# Mutating a minibinder against a DUF2489 domain-containing protein

The target is a DUF2489 domain-containing protein from Bacteroidota.

Target sequence: MTPEEKEGQRFINKMVSNARAIISNQVALPLGVYKMNQIISWLEPYKKTDDVDVSIFRDYDLNVDDLPVGTERLQWNIEKLIEFEKEFDETNRIFKADILRKCRELIDTYASDNSKESEE

Starting binder sequence: KKRSAEEITDRLGLWFHWIVSLFIVFEDEYDAEVFRPLASLLERLMSVVRKVLEEVDDLTEEQRAFLESLLQDTSDFYDEIKRLLAAQ

Backbone model:
């Protein structure tokens, strides 16, 4: 594979892995969706996501105003993290089923034979 | 005022879940300035979980089992973070 094809596939693998983490509740939904939008933006130059409408992840981010991102989150104490959880509960109730459904669609569409050829 | 065993148990699970989420979002940075605060949060969480297991008498069997599992998971993750810090 060319270097560009390898890089695009690497981001596809990250997208699928993140979708699995969201479905399994390994990550908190607001942070999982934030990461998904990052990965989708990394994929844009490779035109790899045209088959699936991923707009719900951006729609979610627009509905969670003032989500602190980047390294500023590491300055939060536990009490503030719990307060943010309450703030996200209403949006999560509205969006969660649709986000999980989209994550499954991404897995079904882009998780080709990840284990093909006994990769390890 | 409130009976809080269920609320305490739910809140401690949320602490761990957010700490894991922060690690996953920032793990590609591989920076001690990321991992050191996470280790601190895990230490504090372990301490609080131990205290709850020792001091809250009205935990249900399900709540006690959950907290014991949480303590183990928190300890395992703390050990991993400490390994990552030592590898710098």

All structures and outcomes here are computed predictions, and none has been tested in the laboratory.

## 1. Arginine 11 to lysine

Problem: What's the verdict on mutating the binder's arginine 11 to lysine?

Solution: Neutral. Predicted binding is about the same, so the starting design remains the incumbent, the best so far. Either residue reaches from helix 1 to rest against the target's Ile82, probably because both carry their charge on a long hydrocarbon stem.

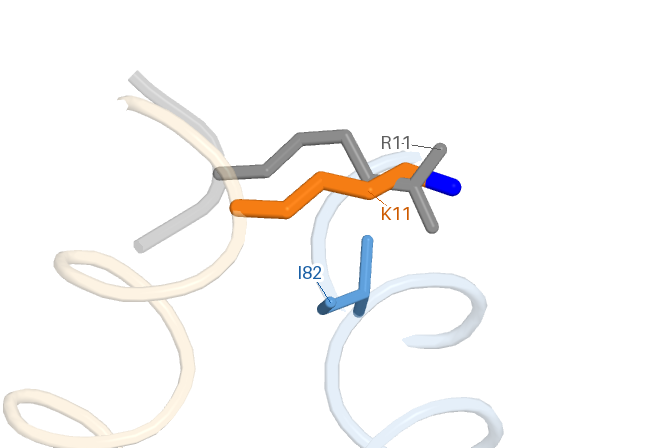
Arginine 11 to lysine, with the old side chain in gray, the new one in orange and the target's Ile82 in blue. Each close-up shows one of several predicted models, with close polar atoms joined by dashes; the text counts only contacts that most of the models share.

## 2. Leucine 22 to threonine

Problem: Does mutating leucine 22 to threonine damage binding to the target?

Solution: It doesn't; modelled binding holds steady, and the incumbent stays. Leu22, on helix 1, lies against the target's Leu31, whereas threonine meets its Leu74. The binder's Phe26 also picks up the target's Thr71, so the new contacts may offset the lost one.

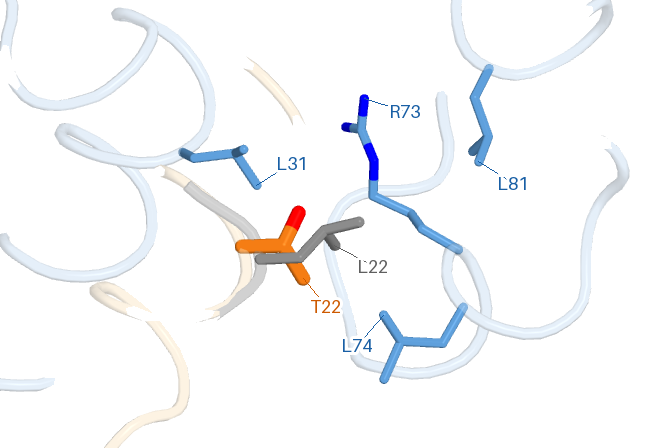
Leucine 22 to threonine, with the target's Leu31, Arg73, Leu74 and Leu81.

## 3. Arginine 3 to tyrosine

Problem: With the arginine 3 to tyrosine variant, does the binder become less sticky toward the target?

Solution: No, it is predicted to be stickier, and this variant becomes the incumbent. Neither residue at this loop position keeps a steady contact with the target. A salt bridge appears elsewhere, between the binder's Glu27 and the target's Lys14, but the contacts offer no direct explanation for the gain.

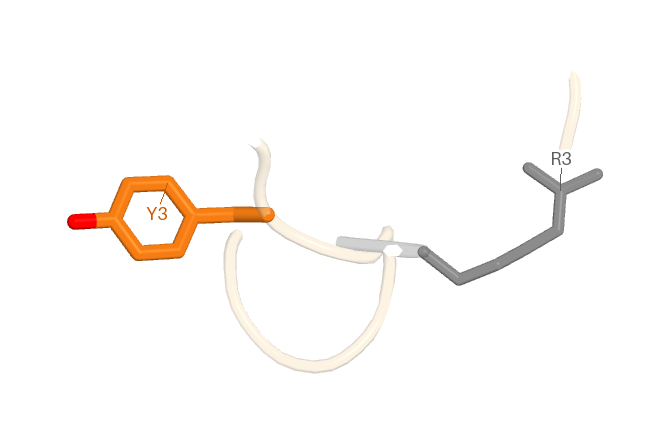
Arginine 3 to tyrosine, with the old binder laid onto the new pose and no target residue near enough to draw.

## 4. Leucine 41 to phenylalanine

Problem: Would the leucine 41 to phenylalanine variant be a stronger or a weaker candidate for binding?

Solution: Neither; it is predicted to be equivalent and is not kept. On helix 2, Leu41 has no lasting target contact, while the larger ring reaches the target's Leu74 and Leu81. The binder's Leu38 also meets that Leu74, and its Trp18 and Arg44 gain hydrogen bonds to the target's backbone. However, its Glu27 and Asp28 lose their salt bridges to the target's Lys14, perhaps cancelling the benefit.

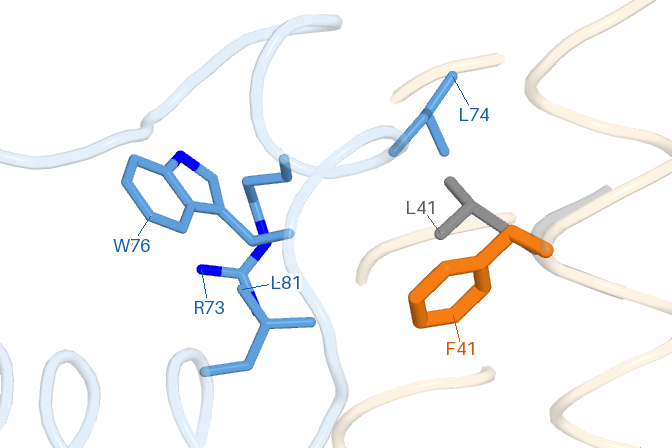
Leucine 41 to phenylalanine, with the old binder laid onto the new pose beside the target's Arg73, Leu74, Trp76 and Leu81.

## 5. Valine 25 to arginine

Problem: What's the verdict on valine 25 to arginine?

Solution: Very unfavourable, with far weaker predicted binding, so the incumbent stands. Val25, on helix 1, nestles against the target's Leu31, Tyr34 and Lys35, with a backbone hydrogen bond to that lysine. The variant cannot be placed reliably on the target, so its contacts are unknown. A long, positive side chain plausibly fits badly in a greasy spot bordered by another positive charge.

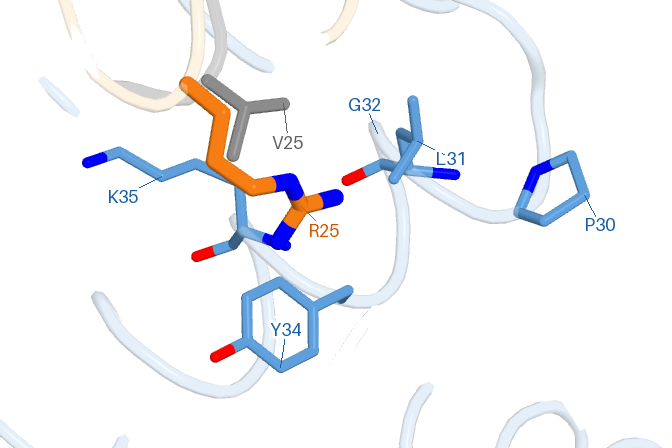
Valine 25 to arginine, with the variant laid onto the earlier pose beside the target's Leu31, Tyr34 and Lys35.

## 6. Lysine 1 to serine and tryptophan 15 to glutamine

Problem: Do lysine 1 to serine and tryptophan 15 to glutamine together damage binding?

Solution: They don't; predicted binding improves greatly, and both mutations are carried forward. Position 1, in a loop, has no steady partner before or after. On helix 1, Trp15 leans on the target's Ile78 and Ile82, whereas glutamine lies against its Leu81 and Ile82 and hydrogen-bonds to its Arg73. The binder's Trp18, Leu38 and Leu41 gain packing against the target's Glu85, Leu74 and Leu81 respectively, although its Glu27 loses its salt bridge. A slimmer, polar side chain may let both helices settle in, but neither mutation is tested alone.

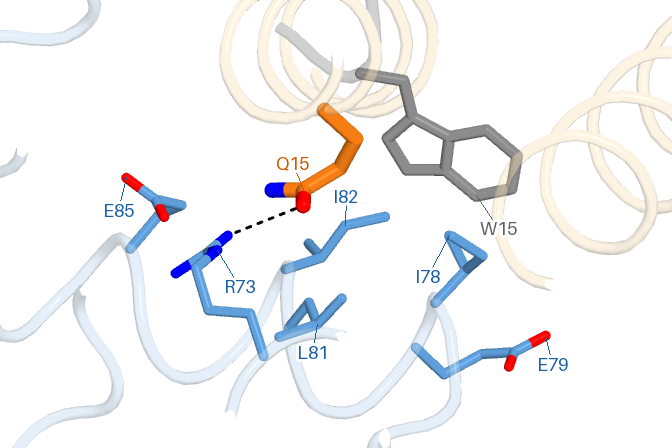
Tryptophan 15 to glutamine, with the target's Arg73, Ile78, Leu81 and Ile82.

## 7. Leucine 22 to alanine

Problem: Does leucine 22 to alanine make the binder less sticky?

Solution: Yes, it is modelled as less sticky, so leucine stays. Leu22 fits against the target's Leu31 and Gly70, while alanine only grazes Leu31. New salt bridges from the binder's Lys2 and Glu7 to the target's Glu83 and Lys86 do not make up the difference. Since threonine is tolerated in an earlier incumbent, the site seems to need more bulk than a methyl group.

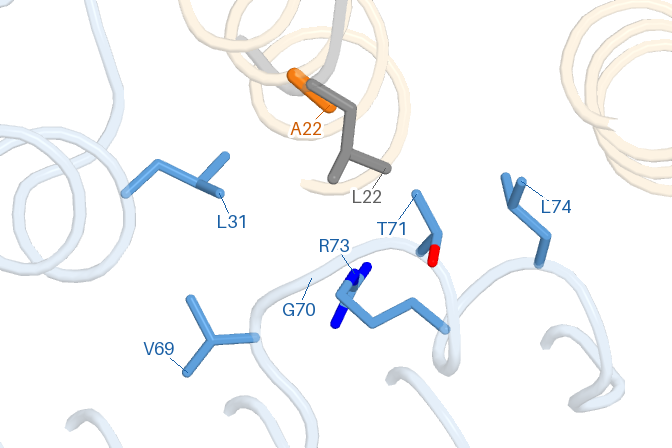
Leucine 22 to alanine, with the target's Leu31, Gly70 and Leu74.

## 8. Phenylalanine 26 to lysine and arginine 44 to valine

Problem: Would phenylalanine 26 to lysine plus arginine 44 to valine make a stronger or a weaker candidate?

Solution: Weaker, by the prediction, and neither mutation is kept. Phe26, on helix 1, covers the target's Tyr34, Gly70 and Thr71, while Arg44, on helix 2, hydrogen-bonds to the target's backbone at Leu74 and Trp76. Neither replacement holds a contact, and the binder's Leu38 also leaves the target's Leu74. The missing ring, the missing hydrogen bonds or both could be responsible.

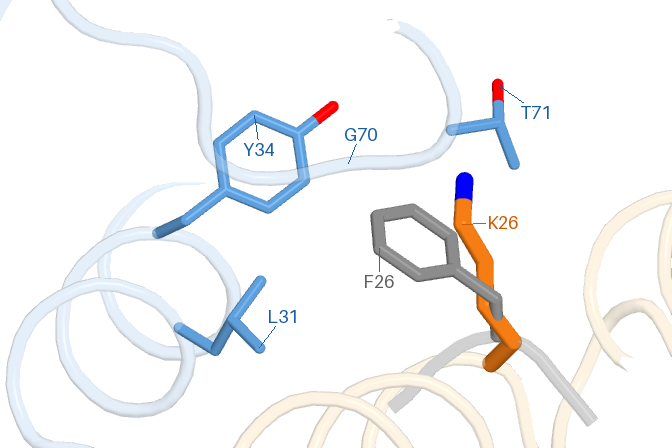
Phenylalanine 26 to lysine, with the target's Leu31, Tyr34, Gly70 and Thr71.

## 9. Valine 34 to phenylalanine

Problem: What's the verdict on valine 34 to phenylalanine?

Solution: Favourable: computed binding improves, giving a new incumbent. Val34, on helix 2, merely brushes the target's Leu74, whereas phenylalanine sits against both Leu74 and Thr71. The ring likely spans a gap that valine cannot, outweighing the lost contact between the binder's Leu41 and the target's Leu81.

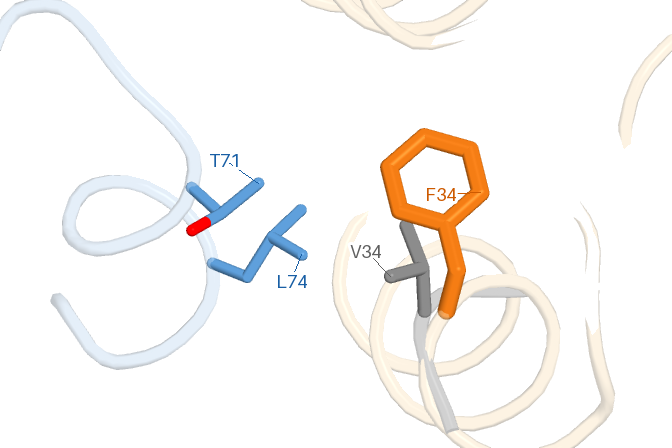
Valine 34 to phenylalanine, with the target's Thr71 and Leu74.

## 10. Leucine 41 to serine

Problem: Does leucine 41 to serine harm binding?

Solution: It doesn't; predicted binding is stable, and the incumbent remains. Serine touches the target's Leu74 as leucine does, while that target residue exchanges contact with the binder's Phe34 for contact with its Leu22. With phenylalanine also neutral here, size seems to matter little.

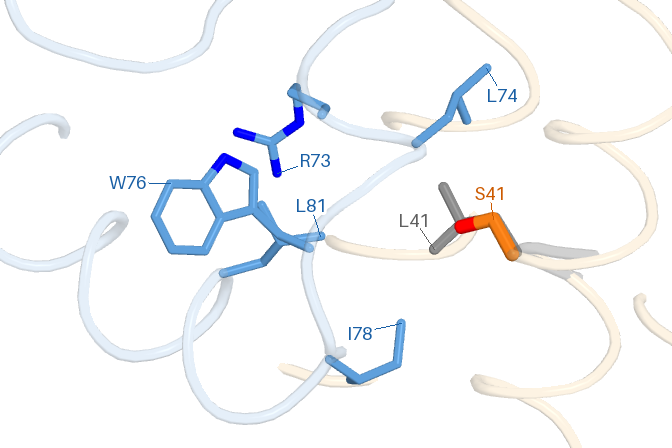
Leucine 41 to serine, with the target's Leu74, Ile78 and Leu81.

## 11. Glutamate 33 to glutamine

Problem: With glutamate 33 to glutamine, does the binder become less sticky?

Solution: No, it is expected to be about equally sticky, and the mutation is set aside. This helix 2 position does not engage the target with or without its charge, which probably explains the indifference. The binder's Hisidine 17 adds a contact with the target's Gln26, to no evident benefit.

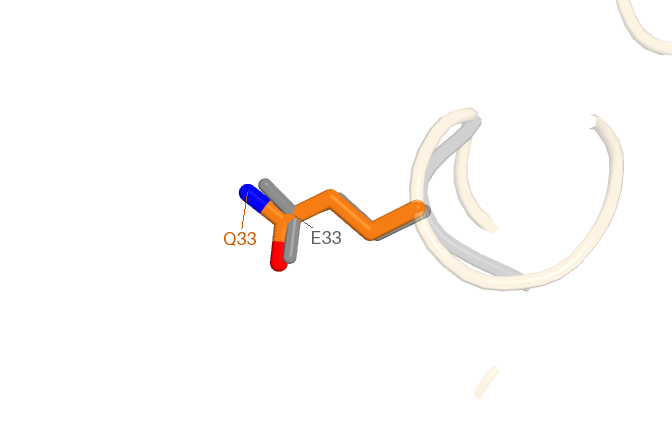
Glutamate 33 to glutamine, with no target residue close enough to show.

## 12. Phenylalanine 26 to tryptophan

Problem: Would the phenylalanine 26 to tryptophan variant be a stronger or a weaker candidate?

Solution: Neither; it is modelled as equivalent, so phenylalanine stays. Tryptophan keeps the contacts with the target's Tyr34, Gly70 and Thr71 and adds Leu31. The binder's Leu22 gains the target's Leu74, but its Val25 loses the target's Tyr34. Either ring appears to cover this patch adequately.

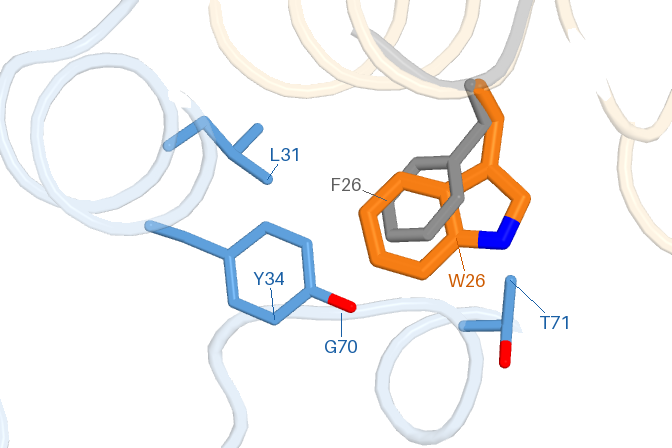
Phenylalanine 26 to tryptophan, with the target's Leu31, Tyr34, Gly70 and Thr71.

## 13. Lysine 2 to asparagine and leucine 41 to valine

Problem: What's the verdict on lysine 2 to asparagine with leucine 41 to valine?

Solution: Neutral. Computed binding is essentially unchanged, and the incumbent holds. Asparagine gives up the salt bridge that Lys2 makes from its loop to the target's Glu83. Valine preserves the contact with the target's Leu74, which the binder's Leu22 now touches too. The bridge looks dispensable, though paired mutations can mask each other.

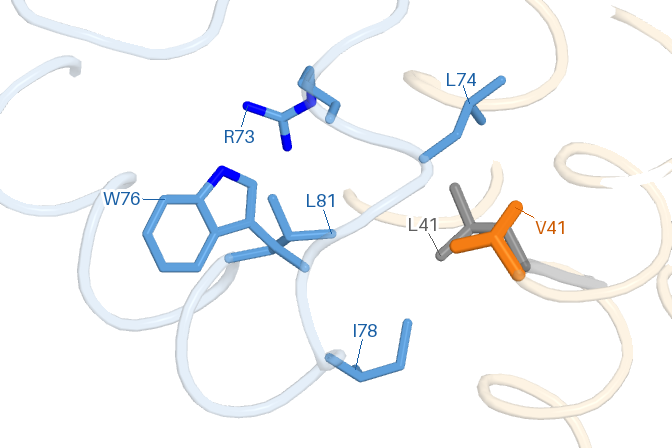
Leucine 41 to valine, with the target's Leu74, Ile78 and Leu81.

## 14. Isoleucine 8 to leucine

Problem: Does isoleucine 8 to leucine damage binding?

Solution: It doesn't; predicted binding stays level, and isoleucine is retained. Both isomers only skim the target's Ile82 from helix 1, so moving the branch point presumably changes little.

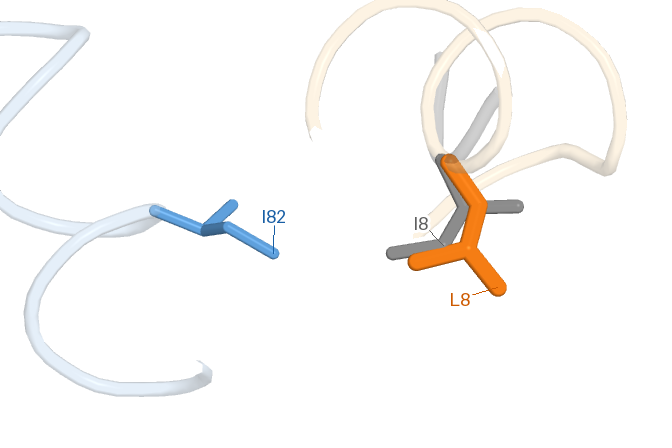
Isoleucine 8 to leucine, with the target's Ile82.

## 15. Arginine 11 to methionine and tryptophan 18 to glutamate

Problem: With arginine 11 to methionine and tryptophan 18 to glutamate, is the binder less sticky?

Solution: Yes, it is predicted to be less sticky, and both mutations are dropped. Methionine maintains arginine's contact with the target's Ile82. Trp18, on helix 1, is surrounded by the target's Ala28, Pro30, Leu31, Val69, Arg73, Glu85 and Phe88, and hydrogen-bonds to Glu85. Glutamate retains only the Arg73 contact and brings its negative charge close to that of Glu85. The binder's His17 also loses a hydrogen bond to the target's Ala28 backbone. Lost packing and repulsion at position 18 are plausible causes, although this variant does not separate the mutations.

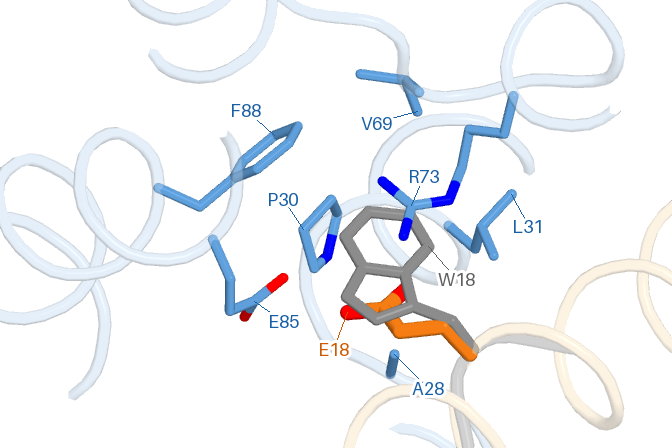
Tryptophan 18 to glutamate, with the target's Leu31, Arg73, Glu85 and Phe88.

## 16. Glutamine 15 to histidine

Problem: Would glutamine 15 to histidine give a stronger or a weaker candidate?

Solution: Far weaker, the prediction suggests, so glutamine stays. Histidine still hydrogen-bonds to the target's Arg73 and touches its Leu81, but trades Ile82 for Ile78. The binder's Trp18 switches its hydrogen bond from the target's Glu85 to the Val69 backbone. The binder also loses its His17 bond to the target's Ala28 and its Phe34 contact with the target's Leu74. A rigid ring here, as with tryptophan, may disturb how the whole binder sits.

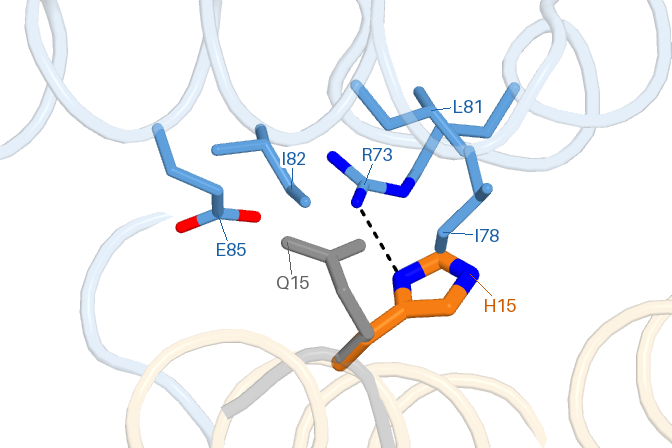
Glutamine 15 to histidine, with the target's Arg73, Ile78, Leu81 and Ile82.

## 17. Leucine 14 to lysine

Problem: What's the verdict on leucine 14 to lysine?

Solution: Neutral. Expected binding is about the same, and the incumbent stays. Leu14, on helix 1, rests on the target's Glu85, while lysine only brushes its Glu85 and Asp89, forming no salt bridge despite the opposite charges. The binder's Leu22 gains the target's Arg73, perhaps balancing the hydrogen bond lost between the binder's His17 and the target's Ala28.

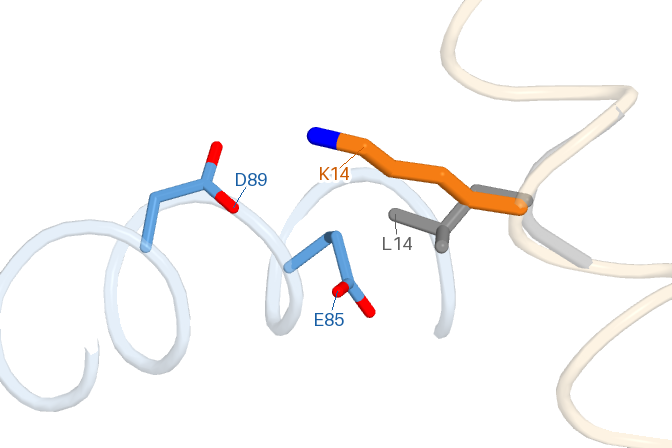
Leucine 14 to lysine, with the target's Glu85 and Asp89.

## What does this target want from a binder?

The best design combines lysine 1 to serine, arginine 3 to tyrosine, tryptophan 15 to glutamine and valine 34 to phenylalanine. It is predicted to bind far better than the start, with a confidently modelled interface.

Final binder sequence: SKYSAEEITDRLGLQFHWIVSLFIVFEDEYDAEFFRPLASLLERLMSVVRKVLEEVDDLTEEQRAFLESLLQDTSDFYDEIKRLLAAQ

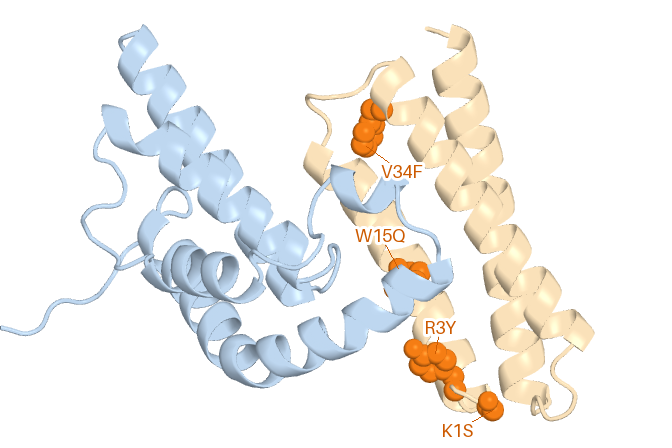
The final complex, with the target in pale blue, the binder in pale orange and side chains that differ from the start as orange spheres.

The predictions favour a largely nonpolar face on helix 1. The binder's Trp18 fills the site between the target's Leu31, Glu85 and Phe88, while its His17 and Ser21 hydrogen-bond to the target's backbone. Around the target's Leu31 and Tyr34, the favoured binder has more bulk than alanine at 22, a compact valine at 25 and an aromatic ring at 26. Flexible, polar glutamine does best at 15.

On helix 2, the predictions prefer phenylalanine to valine at 34, against the target's Thr71 and Leu74, and the best design keeps Arg44 bonded to the target's backbone. The binder's Tyr3, which ends up against the target's Ile82, is also favoured, for unclear reasons. Binder positions 8, 11, 14, 33 and 41 tolerate the single mutations tried.

The predictions argue most strongly against arginine at 25 and histidine at 15. They also disfavour alanine at 22, and the paired mutations that put a charge in place of the ring at 18 or 26.